User: What chemical problem does a binder face on damage-inducible protein DinB from Bacteroidota? I am starting from a 94-residue minibinder.

Target sequence: MKYHFAKLMNYEVWANEQVIQALQSLDRPDTRSLELLSHILAAHLTWYNRAREVRAYIPLWETKDFSECVIMLRNITQRWQELIDQSEELTFGRTVSYTNSKDETHFSSLYEILTHLMLHSGYHRGQLVSHLKGKMQELPVTDFIVFAREDARK

Starting binder: GDDDDFEDVEITIKTEVKKSPSGKLKRYQYITITNKNGKQVGEGLIVVDLENPEQQEQFIVLNPRKAGELDPSVRYADLSDEEIKEEVRAFIRR

Structure prediction before any mutation:
Amino acid sequence: MKYHFAKLMNYEVWANEQVIQALQSLDRPDTRSLELLSHILAAHLTWYNRAREVRAYIPLWETKDFSECVIMLRNITQRWQELIDQSEELTFGRTVSYTNSKDETHFSSLYEILTHLMLHSGYHRGQLVSHLKGKMQELPVTDFIVFAREDARK
Amino acid sequence: GDDDDFEDVEITIKTEVKKSPSGKLKRYQYITITNKNGKQVGEGLIVVDLENPEQQEQFIVLNPRKAGELDPSVRYADLSDEEIKEEVRAFIRR
Repeated sequence: MKYHFAKLMNYEVWANEQVIQALQSLDRPDTRSLELLSHILAAHLTWYNRAREVRAYIPLWETKDFSECVIMLRNITQRWQELIDQSEELTFGRTVSYTNSKDETHFSSLYEILTHLMLHSGYHRGQLVSHLKGKMQELPVTDFIVFAREDARK
Repeated sequence: GDDDDFEDVEITIKTEVKKSPSGKLKRYQYITITNKNGKQVGEGLIVVDLENPEQQEQFIVLNPRKAGELDPSVRYADLSDEEIKEEVRAFIRR
């Protein structure tokens, strides 16, 4: 599991950078693009805190400045990489306890949390790339298989 | 090798006050960390809501060594640039 999730988190970094580079090529990233990027970031922060059983309120839909999104995404994905690298194989099956905004307690495995985070990011990156249609000549490529072909030389 | 890049670093802070996309007046302090050879080896961002200074973000990345937060118990609204640099050096030493 460790190798699998390390590779998926490396993909997450790569996919976010594809979108970041595309947005950097525009004069000014528009509000909807920043909303989606900020939401991807908020989910990373929320689930990282939950995986460490740290209570913190993160607004899921508070739009951040582009520079904030870039620095904070690089920060949080590296912290995820460190968490994955420091984990033993049994740790991925560990049950994580967390509380939602309604003060309801839930339980998920670290494996499920990491899988959800990847699927969630993919969904919102898809919305973001779709939004960029007609706004730039060449859309960013975020396909996992493209990353995996380049990563195979490692 | 790469740990040597973090000895005798230069820390530069650029400060900007502007409205965030959500309309809040915020202070942004962009941190650049440069090694003895002039290469950027780290970056950071401190963001303070000027109307609610307890609302702050303090993120640092040291490439490729580590990423984290500066001490969150510190009220960054009150710090000078030199005091912020000392917080960054403390993070590097951790």

Reply: It has to match a surface where charged, polar and greasy groups sit close together. The target offers a loop from Glu62 to Asp65, then a helix bearing Glu68, Ile71, Met72, Asn75, Gln78 and two arginines. The binder meets these mainly with its strands. All structures and outcomes here are computed predictions, judged at the interface, and none is measured.

User: Each round mutates the running best, initially the starting binder. How does Lys18→Gln fare?

Reply: Far worse, by prediction. Lys18, on the binder's first strand, forms a salt bridge with target Asp65, while neutral glutamine holds no steady contact. Binder Tyr28 gains a hydrogen bond to Asp65, apparently too little to compensate.

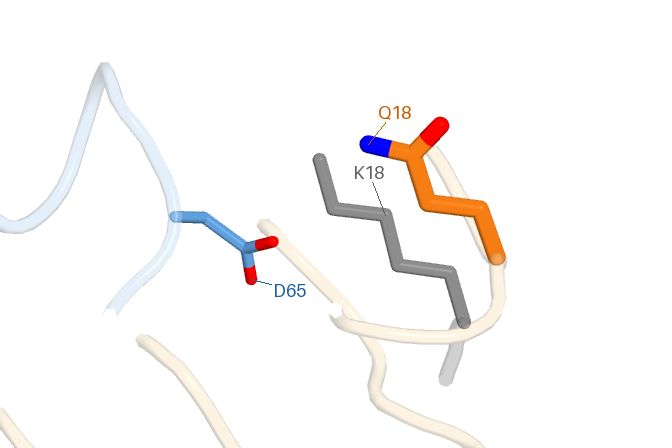
Lys18→Gln beside target Asp65, with the old side chain gray, the new one orange and target residues blue. The close-ups each come from a single predicted structure, whose polar contacts are dashed; the text goes by what most predictions agree on, which may be fewer bonds.

User: If Glu57→His were built, would it beat the running best?

Reply: Probably not; it is predicted to fall short. On the fourth strand, Glu57 pairs with target Lys64 and rests against Met72, though it lies near the like-charged Glu68. Histidine keeps only the Met72 contact, suggesting that the salt bridge is worth more than the repulsion costs.

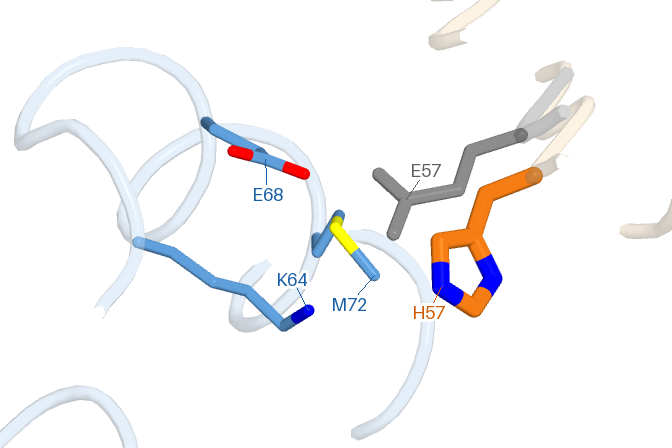
Glu57→His with target Lys64, Glu68 and Met72.

User: How does Ala67→Pro/Glu69→Asp stack up?

Reply: Far behind in the predictions. Both sit on the fifth strand. Aspartate keeps the salt bridge to target Arg79, and proline still lies against Asn75 and Gln78, but alanine's backbone hydrogen bond to Glu82 disappears. Proline's missing amide hydrogen could explain that, although neither mutation is isolated.

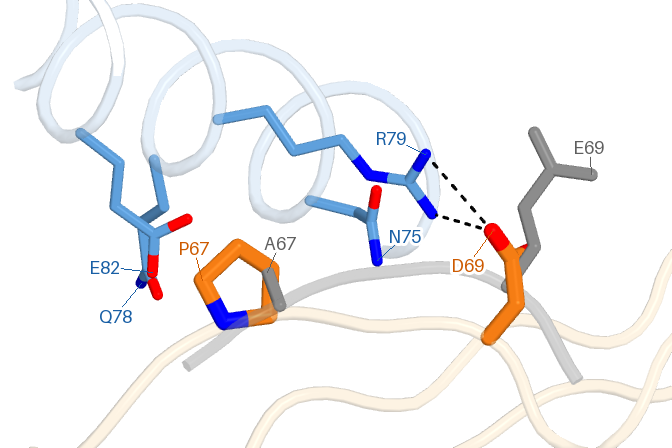
Ala67→Pro/Glu69→Asp with target Asn75, Gln78, Arg79 and Glu82.

User: Does Lys14→Thr/Val61→Asn bring stronger binding?

Reply: Yes, predicted binding is much stronger, and this becomes the running best. Position 14, on the first strand, has no steady target contact either way. On the fourth strand, Val61 simply leans on target Asn75, whereas asparagine adds a hydrogen bond to it. That amide pairing is a plausible reason, but the mutations come together. The gain arrives despite binder Glu43 losing its salt bridge to target Arg74.

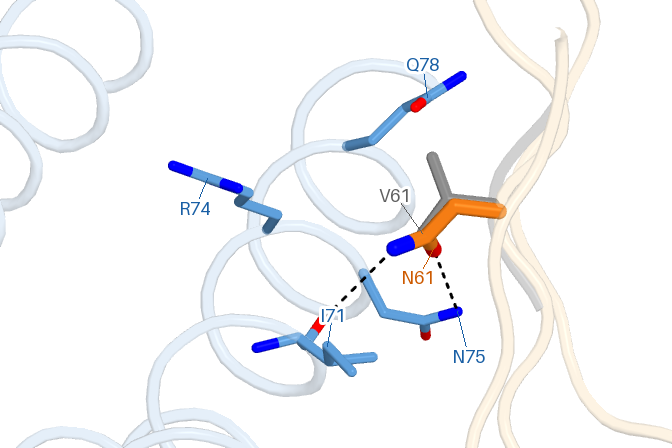
Val61→Asn with target Ile71, Arg74, Asn75 and Gln78.

User: Gain, loss or no change from Glu57→His/Ala67→Thr?

Reply: A large predicted loss. Histidine again gives up the bridge to target Lys64. Ala67 now nestles against target Asn75, Gln78 and Arg79, but threonine touches only Gln78. Both changes may contribute.

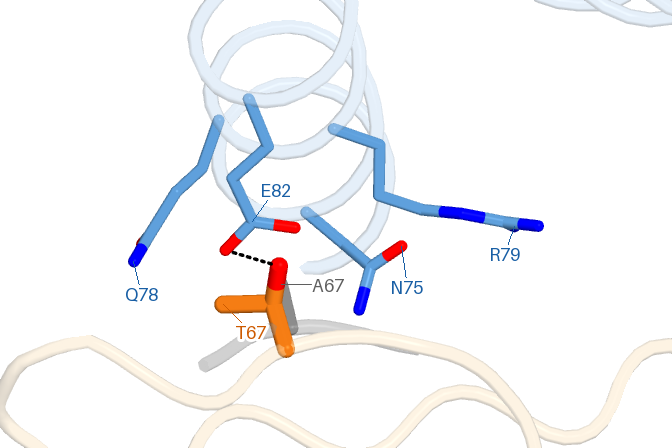
Ala67→Thr with target Asn75, Gln78, Arg79 and Glu82.

User: Is the Lys18→Phe/Asn61→Gln/Lys66→Leu version a better binder?

Reply: No, it is expected to be a much poorer one. Phenylalanine lies against target Asp65 but cannot pair with its charge. Glutamine, one carbon longer than asparagine, leaves Asn75 and bonds to Gln78. Position 66, on the fifth strand, only grazes Gln78 and Glu82 either way. The two lost polar pairings are the likelier causes.

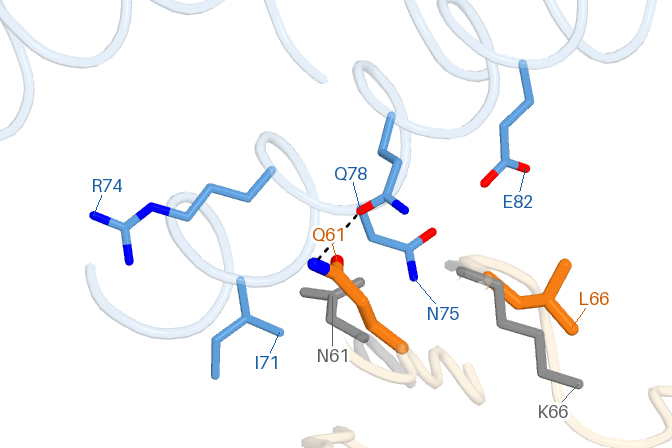
Asn61→Gln/Lys66→Leu with target residues including Asn75, Gln78 and Glu82.

User: How does Pro21→His/Leu45→Met do?

Reply: It is predicted to fare worse. Pro21, in a binder loop, fits against target Thr63, Lys64 and Asp65; histidine lets go of Lys64 but hydrogen-bonds to Asp65. On the third strand, methionine keeps leucine's contacts with target Glu68 and Ile71 and adds Ser67. Binder Glu43 also regains Arg74, so the contacts do not readily explain the decline.

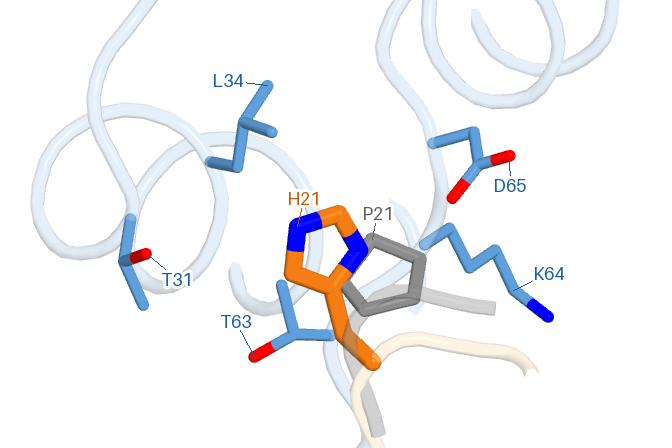
Pro21→His with target residues including Thr63, Lys64 and Asp65.

User: Would Val47→Ile/Lys66→Phe outdo the running best?

Reply: Probably not; the model puts it far short. Val47, on the third strand, sits against target Glu68, which isoleucine hardly reaches. Phe66 merely brushes Gln78. Although binder Glu43 recovers its bridge, Pro21 loses target Lys64 and Asp65, and binder Lys24 loses its salt bridge to Glu62. The hold on the target loop seems to loosen, through either mutation or both.

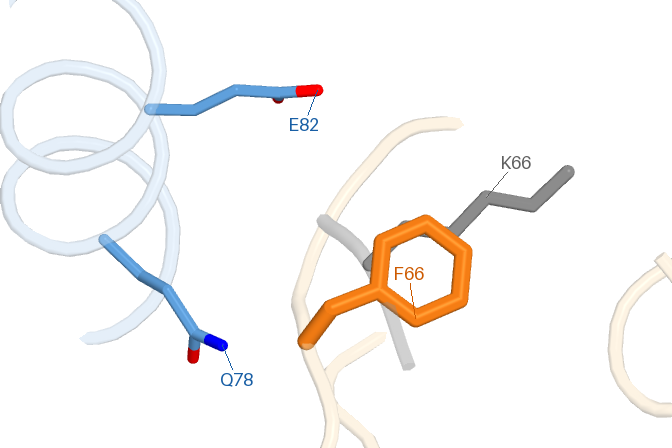
Lys66→Phe with target Gln78 and Glu82.

User: Where does Lys18→His/Glu51→Lys/Ala67→Tyr stand?

Reply: Ahead, by prediction, so all three carry forward. Histidine replaces the salt bridge to target Asp65 with a hydrogen bond, so a lysine there appears dispensable. Tyrosine lies along target Arg74, Asn75 and Gln78, trading away Arg79, and its broad ring may suit those side chains. Loop position 51 has no steady contact before or after. No single mutation can be credited.

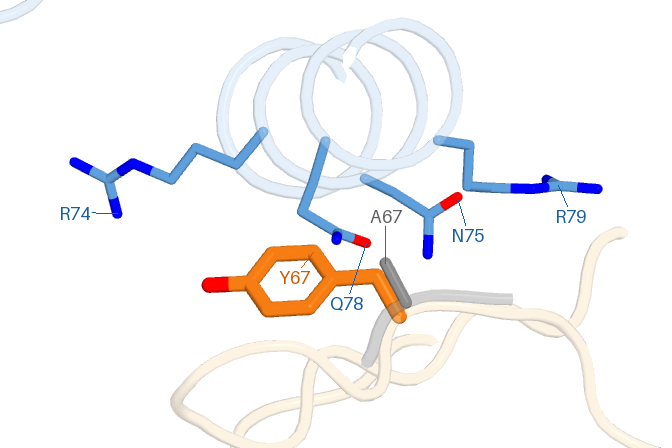
Ala67→Tyr with target Arg74, Asn75, Gln78 and Arg79.

User: Does Gln58→Ile strengthen binding?

Reply: Yes, modelled binding is stronger, making this the running best. Neither residue steadily touches the target, but binder Leu45 gains contact with target Met72. Isoleucine's branched side chain suits strands and may steady the fourth strand, though that is only an inference.

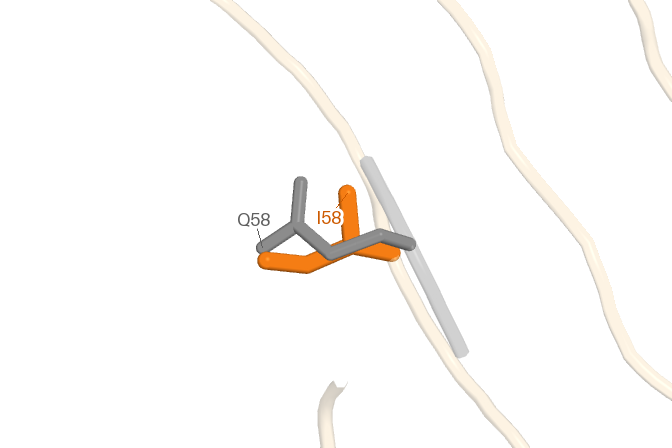
Gln58→Ile, with no target residue close enough to draw.

User: Is Asn61→Thr a gain, a loss or neither?

Reply: A large computed loss. In the running best, Asn61 rests on target Asn75 and hydrogen-bonds to both it and the backbone of Ile71. Threonine keeps only the bond to Asn75. Binder Leu45 also loses Met72, and Glu43 loses its restored bridge to Arg74. With the valine and glutamine variants, this suggests that asparagine's length and amide group both matter.

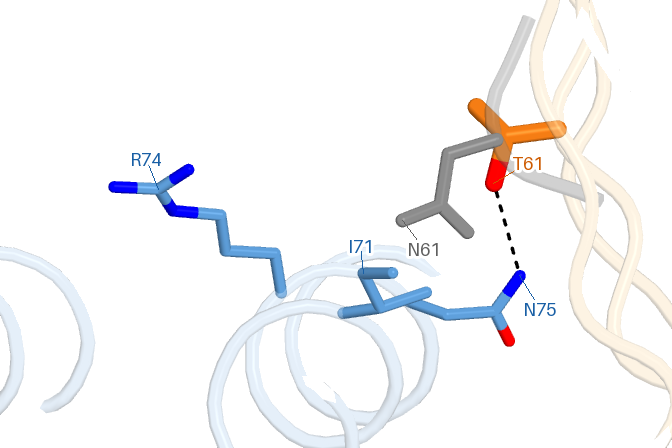
Asn61→Thr with target Ile71, Arg74 and Asn75.

User: Does His18→Asn/Leu45→Trp/Tyr67→Lys make a better binder?

Reply: No, it is predicted to be far poorer, and its placement is too uncertain to describe new contacts. The old residues engage target Asp65, the patch around Ile71 and Met72, and the stretch from Arg74 to Gln78, respectively. Tryptophan might crowd its site and lysine might repel the target's arginines, but both ideas are speculative.

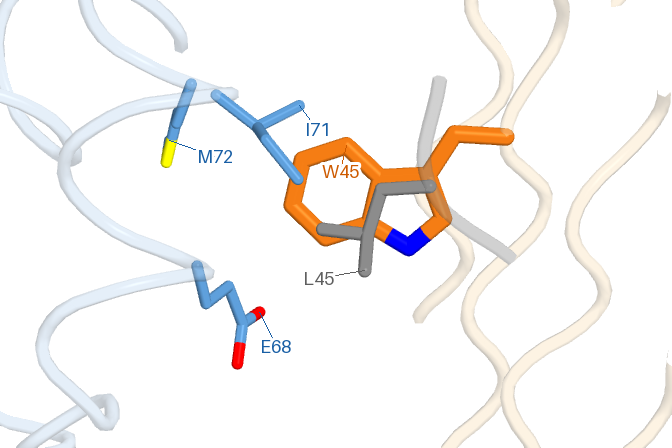
Leu45→Trp with target Glu68, Ile71 and Met72.

User: How does Leu45→Phe fare?

Reply: Worse, in the prediction. Phenylalanine touches the same target residues as leucine: Glu68, Ile71 and Met72. Binder Tyr28 and Tyr30 even add interactions with Glu68 and Ser67, so the contacts alone do not explain it. Leucine's compact, branched shape may simply fit better.

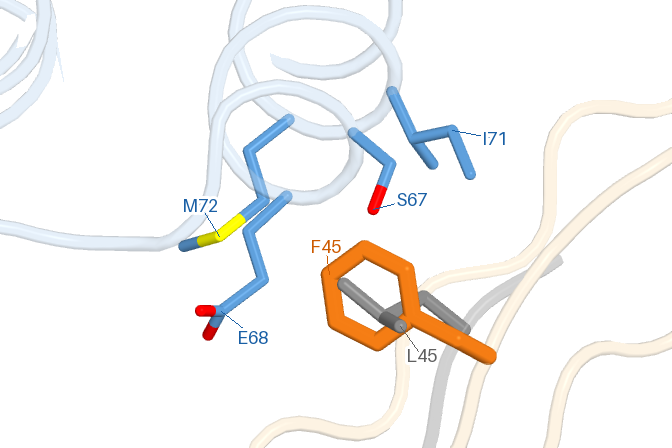
Leu45→Phe with target Ser67, Glu68, Ile71 and Met72.

User: Would a Gly68→Pro variant beat the running best?

Reply: Probably not; it is expected to fall far short. The backbone of binder Gly68, on the fifth strand, hydrogen-bonds to target Asn75, while proline makes no lasting contact. Binder Leu45 and Tyr67 also lose Met72 and Arg74, respectively. Proline's ring removes the amide hydrogen and restricts the backbone, which probably disturbs this strand's fit.

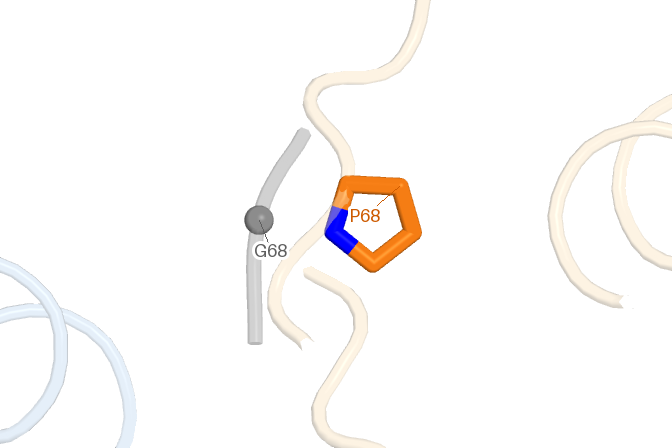
Gly68→Pro, with the old binder laid onto the new pose and no target residue close enough to draw.

User: How does Ser22→Asp/Lys26→Arg/Glu43→Asp compare?

Reply: Far behind, as modelled. Loop residue Ser22 hydrogen-bonds to the backbone of target Thr63; aspartate loses that bond and sits near the like-charged Glu62. On the second strand, arginine swaps lysine's proximity to target Lys64 for a salt bridge with Glu62. On the third, the shorter Asp43 loses Arg74 and only skims Ile71. The two aspartates look the likelier liabilities, though neither is isolated.

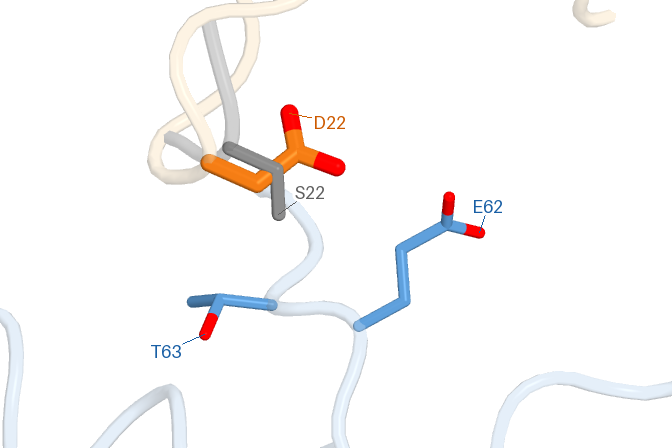
Ser22→Asp with target Glu62 and Thr63.

User: Which design comes out best overall?

Reply: The one carrying Lys14→Thr/Lys18→His/Glu51→Lys/Gln58→Ile/Val61→Asn/Ala67→Tyr. It is predicted to bind far better than the start, with a confidently modelled interface.

Final binder: GDDDDFEDVEITITTEVHKSPSGKLKRYQYITITNKNGKQVGEGLIVVDLKNPEQQEIFINLNPRKYGELDPSVRYADLSDEEIKEEVRAFIRR

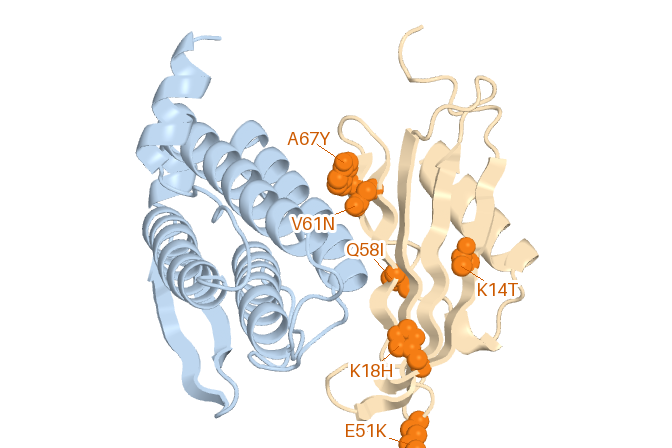
The whole final complex, with the target pale blue, the binder pale orange and side chains that differ from the start as orange spheres.

User: So what does this target want from a binder?

Reply: The predictions favor a hydrogen-bond network around target Asn75, supplied by binder Asn61 and the backbones of Ile60 and Gly68, with Phe59 and Tyr67 packed alongside. They prefer leucine at binder position 45, over target Ile71 and Met72, and isoleucine at 58, despite its lack of direct contact.

At the target loop, they favor a partner for Asp65 at binder position 18, either lysine or histidine, with Pro21 and Ser22 nearby. The best design also keeps binder Lys24, Glu43, Glu57 and Glu69 paired with target Glu62, Arg74, Lys64 and Arg79, respectively, although the Arg74 bridge comes and goes without tracking the outcome.

The clearest things to avoid, by prediction, are glutamine at binder position 18, phenylalanine at 45, histidine at 57, threonine at 61 and proline at 68. Proline or threonine at 67, aspartate at 22 or 43, and greasy residues at 66 are less certain liabilities, since they appear only alongside other mutations.